A phenylalanine on a strand, with arginines and lysines close by, marks the binding site on this target, a LytR/AlgR family response regulator transcription factor from Bacteroidota. The structures here are computer models, so read every effect on binding as a prediction.

Target sequence: MEFPVSGNSFVVADAGINNYVGKRSFLVHKRNKYYTVPTDQVAYFYISHEIPVLVTYDRQEYFVNYSLESLQQMLTGRQFYRLNRQYLVSFNAIKEIEHYFARKLLVALTIPTKEKLLVSKEKASSFLKWLENR

Starting minibinder: SDDELEFMFYVLKNFKGITTKDDILAKMLYVIEEEGLEKDEDFYEFLEDFDDEDFEELIELYKKEQ

Predicted complex (target, then binder):
């Protein structure tokens, strides 16, 4: 049993806490200070040099002690989608989608990203369904 | 940035005799090995899924860039 204190809650896989809402905030650390970042302020997560990073709508970046895989389990799949191995994005952060080379989808967010965000041709149909099923 | 398309353009620009999907894939693997490049699993899955239709699209895009 490993946890949990440092910004990372043990999530009880039961009933009332995780079924419909998921993790509601993150305790993050930056410049010798702690911050509570509400999940609804998170635009996306990405991997920077093998380290997961939380990015807010006001473009602040925070390291987090969760893999993207773990974040998917803690957050609602209605609100966050795993675009690829490097990016997990909030539905509300998505601005537009366009067709791209080799039947990929190019995803633009409301805030800048360091790389083009691409969805593979294998995931494209699933992603579009996820966007529509609201 | 999109490493796959840029890499394929680099290959088309710098090597001759690329006329099929298999030609460009073989040359990309050659360049990766010769230059000691590190590509992740997503990149190799892209190569596995890259088909003749994608190659035709690549060639059309390359012609537009000339």
């Amino acid at each position: 049993m490993e946890f949990p204190v440092s910004g990372n809650s043990f999530v009880v896989a039961d009933a009332g806490i995780n079924n419909y809402v998921g993790k509601r905030s993150f305790l993050v650390h930056k410049r010798n200070k702690y911050y509570t970042v509400p999940t609804d302020q998170v635009a996306y997560f990405y991997i920077s040099h093998e380290i997961p990073v939380l990015v807010t709508y006001d473009r602040q970046e925070y390291f987090v002690n969760y893999s993207l895989e773990s974040l998917q389990q803690m957050l609602t799949g209605r609100q966050f989608y795993r675009l690829n191995r490097q990016y997990l994005v909030s539905f509300n952060a998505i601005k537009e989608i366009e067709h791209y080379f080799a039947r990929k989808l190019l995803v633009a967010l409301t805030i800048p990203t360091k790389e083009k965000l691409l969805v593979s041709k294998e995931k494209a149909s699933s992603f579009l369904k996820w966007l529509e099923n609201r | 940035s999109d490493d796959e398309l840029e890499f394929m353009f680099y290959v088309l620009k710098n090597f001759k005799g690329i006329t099929t999907k298999d030609d460009i894939l073989a040359k990309m693997l050659y360049v990766i090995e010769e230059e000691g490049l590190e590509k992740d699993e997503d990149f190799y899955e892209f190569l596995e899924d890259f088909d003749d239709e994608d190659f035709e699209e690549l060639i059309e895009l390359y012609k537009k860039e000339q």

The binder has 66 residues, and every higher-numbered residue below belongs to the target. Each design is built on and compared with the baseline, the best design up to that point.

Does E4Y+L5K+D54V favour or disfavour binding? In helix 1, Glu4 forms a salt bridge with Lys104 and Leu5 rests on Phe101, while Asp54 in helix 4 touches Ala102 and pairs with Arg103 and Lys121. It is predicted to disfavour binding heavily, and no reliable complex emerges. Removing acids from a basic site and putting a charge beside an aromatic ring could both contribute.

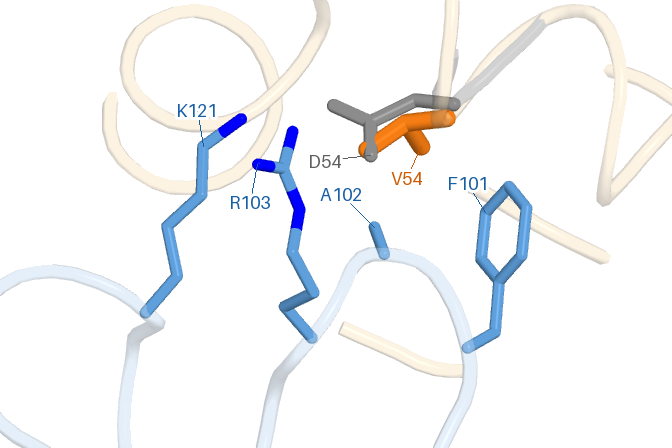
D54V laid onto the baseline pose near Arg103 and Lys121, with the old side chain gray, the new one orange and target residues blue. In every panel, a dashed line is a polar contact in that particular model; the text counts only contacts that most of the models share.

Is E41D+D49T+F50Y a weaker or stronger partner? In helix 3, Glu41 pairs with Arg85, and Asp49 makes a backbone hydrogen bond to Lys121 while sitting near the like-charged Glu122; Phe50, in a loop, meets Phe101. Much weaker, the model suggests, with no dependable pose. The shorter acid may fall short of Arg85, or the added hydroxyl may fit poorly.

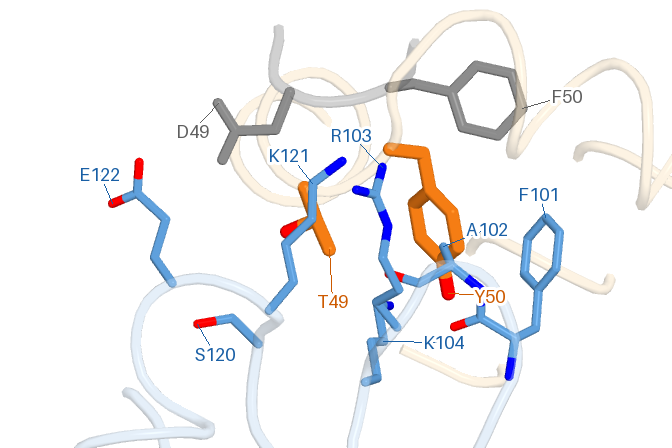
D49T+F50Y overlaid on the baseline pose near Phe101, Lys121 and Glu122.

Would E41L+D42E+F46L bind any differently? Glu41 and Asp42 both pair with Arg85, and Phe46, also in helix 3, lies against Ala102 and Lys104. Yes, far more weakly by prediction, and its placement is uncertain. Leucine can replace neither an acid's charge nor a ring's broad surface, which may explain the loss.

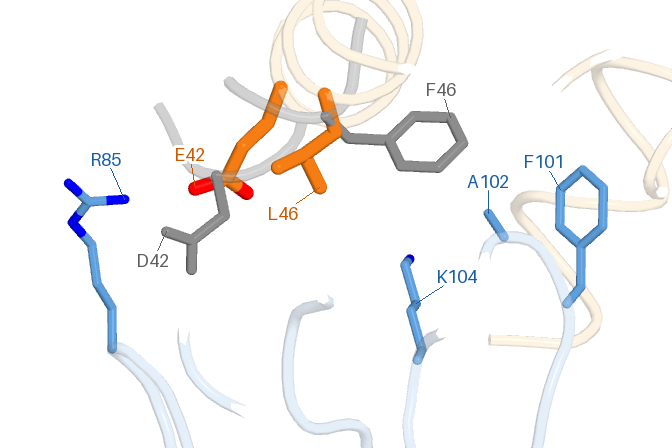
F46L+D42E overlaid on the baseline pose near Arg85, Ala102 and Lys104.

Could D42N+D49S+D54A give the target a stronger partner? These aspartates engage Arg85, Lys121, and Arg103 with Lys121, respectively. No, a much weaker one is predicted, without a convincing pose. Neutralising positions 42 and 54 probably sacrifices attraction to the basic site.

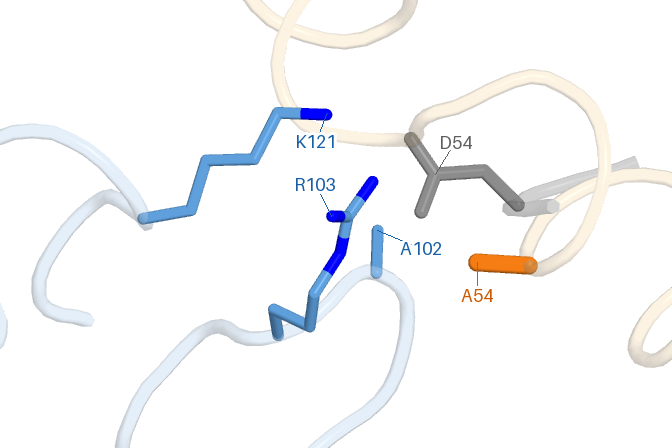
D54A overlaid on the baseline pose near Ala102, Arg103 and Lys121.

Is binding increased, decreased or unchanged by E33K+E45D+D49N? Glu33 in helix 2 has no lasting target contact, Glu45 in helix 3 pairs with Arg85, and Asp49 bonds to Lys121 close to Glu122. Increased, in the model, and this becomes the baseline. Lys33 stays clear, Asp45 keeps the salt bridge, and Asn49 retains the backbone bond while settling against Glu122. Relief of charge repulsion is plausible but not isolated, and neutral threonine and serine at 49 both appear in losing combinations.

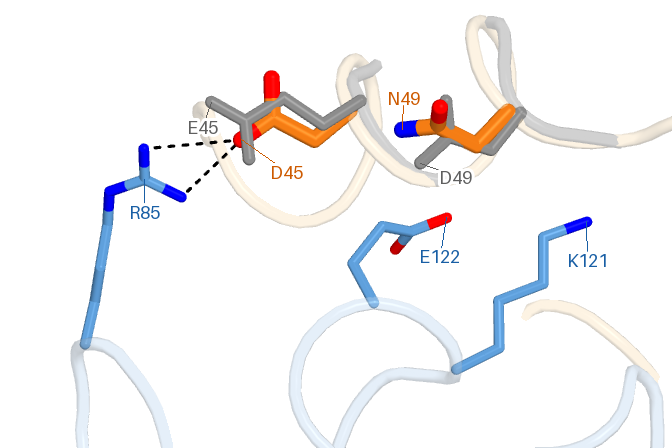
D49N+E45D with Arg85, Lys121 and Glu122.

Does M8L+D42M+D54Q help or hinder binding? Met8 in helix 1 touches Phe101, Asp42 pairs with Arg85, and Asp54 with Arg103 and Lys121. It is predicted to hinder binding severely, leaving no trustworthy pose. Neither methionine nor glutamine can form a salt bridge, a likely cost.

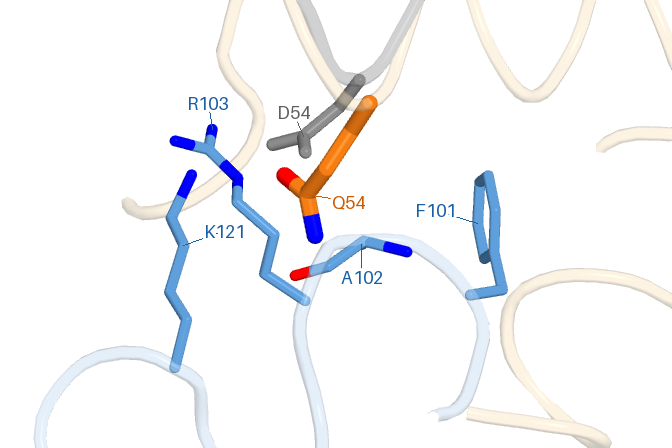
D54Q overlaid on the baseline pose near Arg103 and Lys121.

Does L5V+N49D+D51N make a weaker or stronger partner? Leu5 contacts Phe101, Asn49 meets Lys121 and Glu122, and the loop residue Asp51 pairs with Arg103 and Lys121. Far weaker, according to the model, which cannot place it securely. Charge returns beside Glu122 and leaves a spot where it is complemented, and valine has less reach than leucine; any of these may matter.

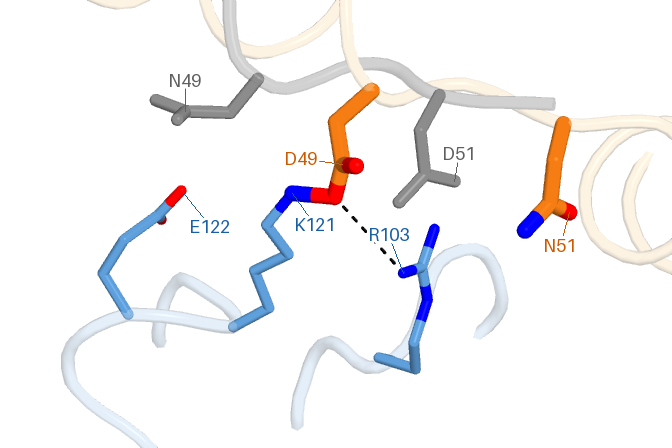
N49D+D51N with Arg103, Lys121 and Glu122.

Would K16P+L29M+D52N alter binding? Lys16 in a loop, Leu29 in helix 2 and Asp52 in helix 4 all lack steady contact with the target. Yes, it is predicted to bind more strongly, and these changes are carried forward. The new residues make no steady contact either, so contacts do not explain the gain. An effect on the binder's own fold is possible.

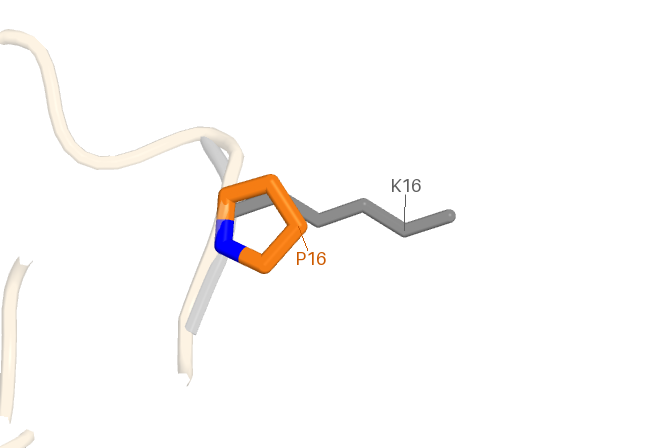
K16P, with no target residue close enough to draw.

Might D42S+E53D+L58M offer a stronger partner? Asp42 holds Arg85 through both its side chain and its backbone; in helix 4, Glu53 lies along Arg103 in a salt bridge and Leu58 touches Phe101. No, the computed partner is much weaker, its pose unresolved. Serine gives up the charge and aspartate shortens the reach, perhaps loosening the hold on both arginines.

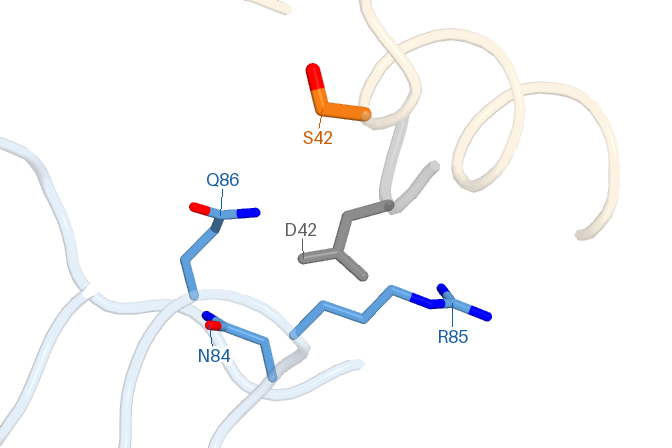
D42S overlaid on the baseline pose near Asn84, Arg85 and Gln86.

Does binding rise, fall or hold with L5T+F46M+F50V+D51E? Leu5, Phe46 and Phe50 all touch Phe101 in this baseline, and Asp51 pairs with Arg103 and Lys121. Predicted binding falls steeply, with no credible arrangement. The acid survives, so thinner nonpolar cover around Phe101 is a reasonable suspect, though glutamate's extra length may also hurt.

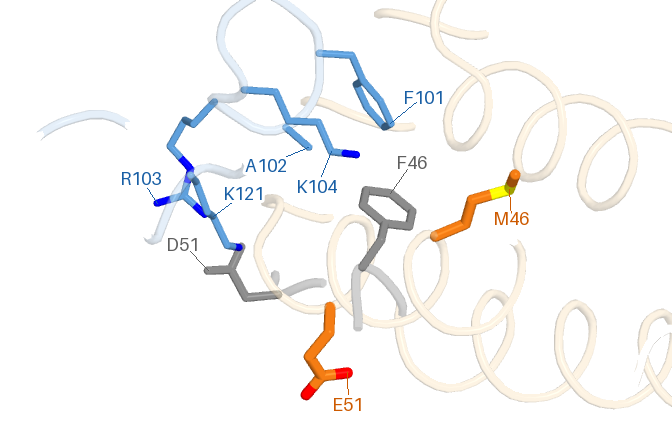
F46M+D51E overlaid on the baseline pose near Phe101, Arg103 and Lys121.

Is D45T+F50N+L61G favourable or unfavourable? Asp45 pairs with Arg85, while Phe50 and the helix 4 residue Leu61 lean on Phe101. Very unfavourable, by prediction, and the model settles on no pose. The changes remove both charge and hydrophobic surface, and glycine may weaken the helix too.

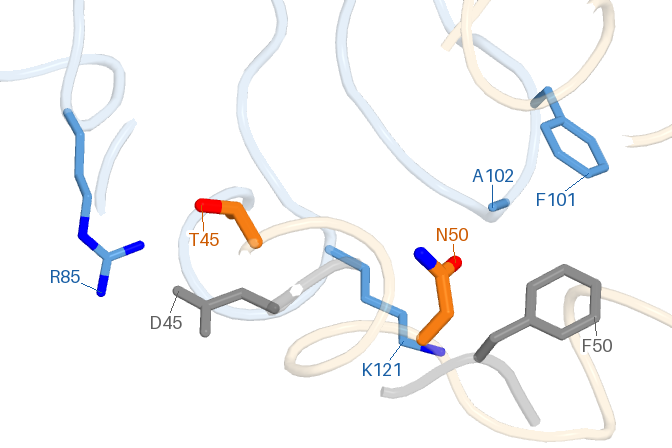
D45T+F50N overlaid on the baseline pose near Arg85 and Phe101.

Is D51S+E53Y+E57Q the weaker or the stronger partner? Asp51 and Glu53 pair with Arg103, Asp51 also with Lys121, and Glu57 in helix 4 lies on Phe101 while hydrogen-bonding to the Ala102 backbone. Much the weaker in the model, with its position in doubt. These side chains can still hydrogen-bond, which suggests that polarity alone does not replace negative charge here.

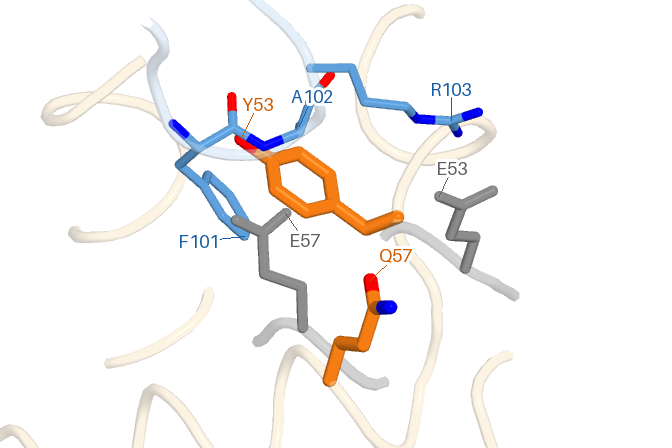
E57Q+E53Y overlaid on the baseline pose near Phe101, Ala102 and Arg103.

Would E41V+F46E+D54M bind differently from the baseline? Glu41 now simply rests against Arg85, Phe46 covers Phe101, Ala102 and Lys104, and Asp54 pairs with Arg103 and Lys121. Yes, much more weakly, the model predicts, and no pose is reliable. Charge lands in a packing position and a nonpolar chain in a salt-bridging one, probably a mismatch both ways.

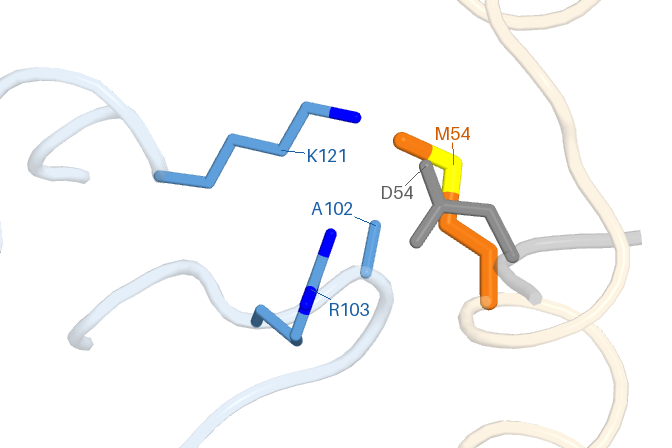
D54M with Ala102, Arg103 and Lys121.

Can E4Q+E41Y+F46D supply a stronger partner? Glu4 pairs with Lys104, Glu41 touches Arg85, and Phe46 spans Phe101, Ala102 and Lys104. No, a far weaker one is expected, lacking a well-defined pose. Despite the nearby lysine, a short acid seems a poor substitute for the ring, though the other changes may share the blame.

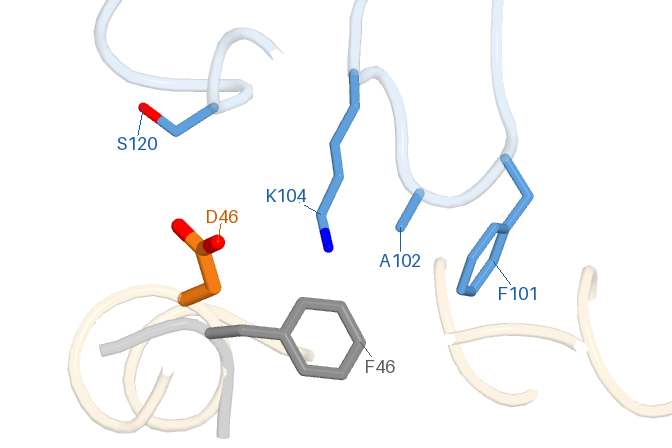
F46D with Phe101, Ala102 and Lys104.

Does E4M+D42S+L58F+L61V increase binding, decrease it or leave it unchanged? Glu4 and Asp42 pair with Lys104 and Arg85, respectively, and both leucines contact Phe101. The computed decrease is large, and the pose is uncertain. Beyond the lost acids, the reshaped nonpolar side chains may fit Phe101 badly.

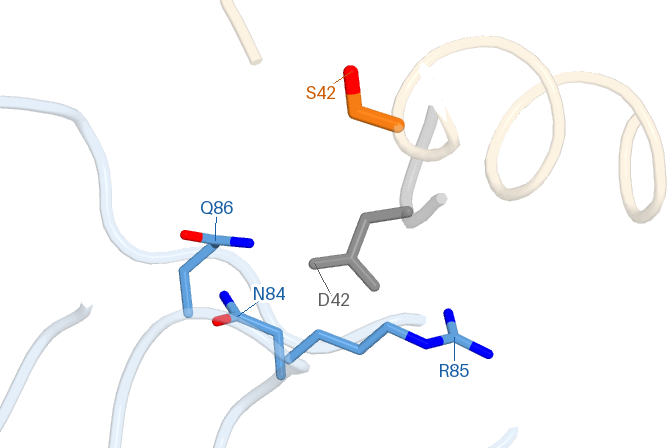
D42S overlaid on the baseline pose beside Arg85 and its neighbours.

Does D2Q+M8K+E53S+E57H work for or against binding? Asp2, in the opening loop, hydrogen-bonds to Tyr100; Met8 and Glu57 touch Phe101, Glu57 also bonds to Ala102, and Glu53 pairs with Arg103. Strongly against, in the prediction, with no persuasive complex. Trading acids away while adding lysine probably suits neither the basic site nor its aromatic centre.

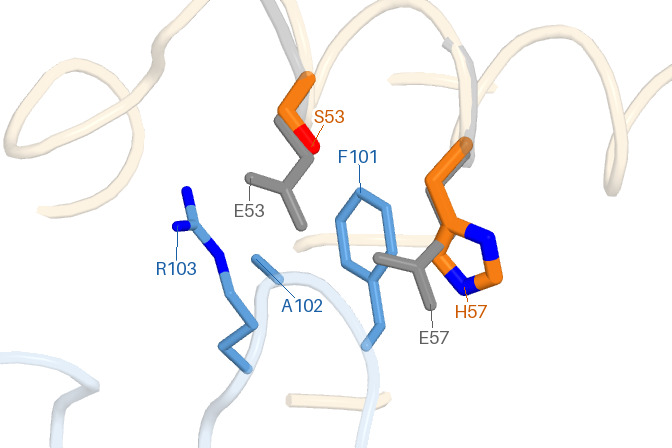
E57H+E53S overlaid on the baseline pose near Phe101, Ala102 and Arg103.

Would T19K+E41Q+E53R be a weaker or stronger partner? The loop residue Thr19 has no steady contact, Glu41 touches Arg85, and Glu53 pairs with Arg103. Far weaker, it appears from the model, which finds no firm pose. Arginine at 53 would face another arginine, making repulsion a likely contributor.

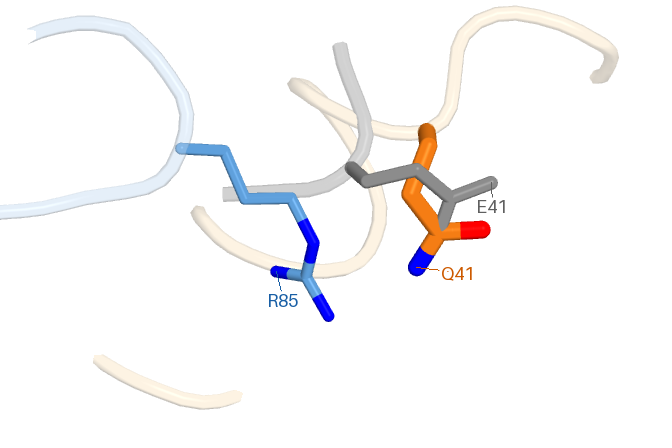
E41Q overlaid on the baseline pose beside Arg85.

Does D2V+M8W+D45W+L58I make any difference to binding? Asp2 bonds to Tyr100, Asp45 pairs with Arg85, and Met8 and Leu58 meet Phe101. Yes, predicted binding is much weaker, and the placement is unreliable. Polar pairings are given up, and the bulky tryptophans may crowd the interface.

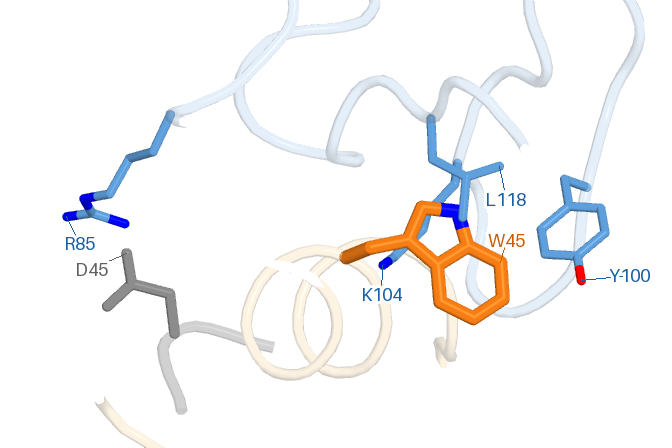
D45W overlaid on the baseline pose near Arg85, Tyr100 and Lys104.

Could S1Q+D3K+I24F+E60S give the target a stronger partner? Ser1 only grazes Glu115 and Lys116, while Asp3, Ile24 and Glu60, in helices 1, 2 and 4, make no steady contact. Yes, a stronger one is predicted, and it becomes the baseline. Gln1 rests against Lys116 and the others stay clear, while the Glu4 salt bridge to Lys104 and the Phe50 contact with Phe101 disappear. Glutamine's longer reach may help, but this mixed exchange does not fully explain the gain.

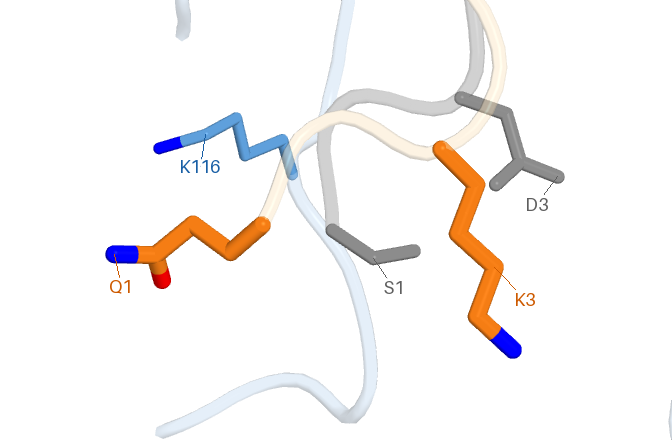
S1Q+D3K with Lys116.

That design is the best overall, combining E33K+E45D+D49N, K16P+L29M+D52N and S1Q+D3K+I24F+E60S. It is predicted to bind far better than the start, with a confidently modelled interface.

Final minibinder: QDKELEFMFYVLKNFPGITTKDDFLAKMMYVIKEEGLEKDEDFYDFLENFDNEDFEELISLYKKEQ

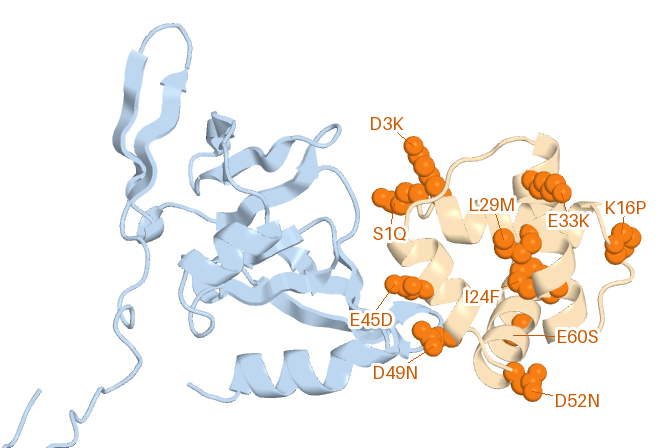
The final complex, with the target pale blue, the binder pale orange and side chains that differ from the start as orange spheres.

What, then, does this target want from a binder? The predictions favour nonpolar side chains around Phe101, supplied by Leu5, Met8, Leu58 and Leu61, with aromatic Phe46 against Ala102 and Lys104. They favour acids around that core: Glu41, Asp42 and Asp45 for Arg85; Asp51, Glu53 and Asp54 for Arg103, with Asp51 and Asp54 also reaching Lys121; Glu57 for the Ala102 backbone; and Asp2 for Tyr100. Beside Glu122, the preferred designs carry neutral Asn49.

They disfavour combinations that neutralise or reverse those acids, or that shrink, enlarge or charge the side chains around Phe101. The predicted gains come with changes away from the interface or at its edge, along with an acid-for-acid swap at 45. Since every design carries several changes, these preferences describe a pattern, and no single change is shown to be responsible.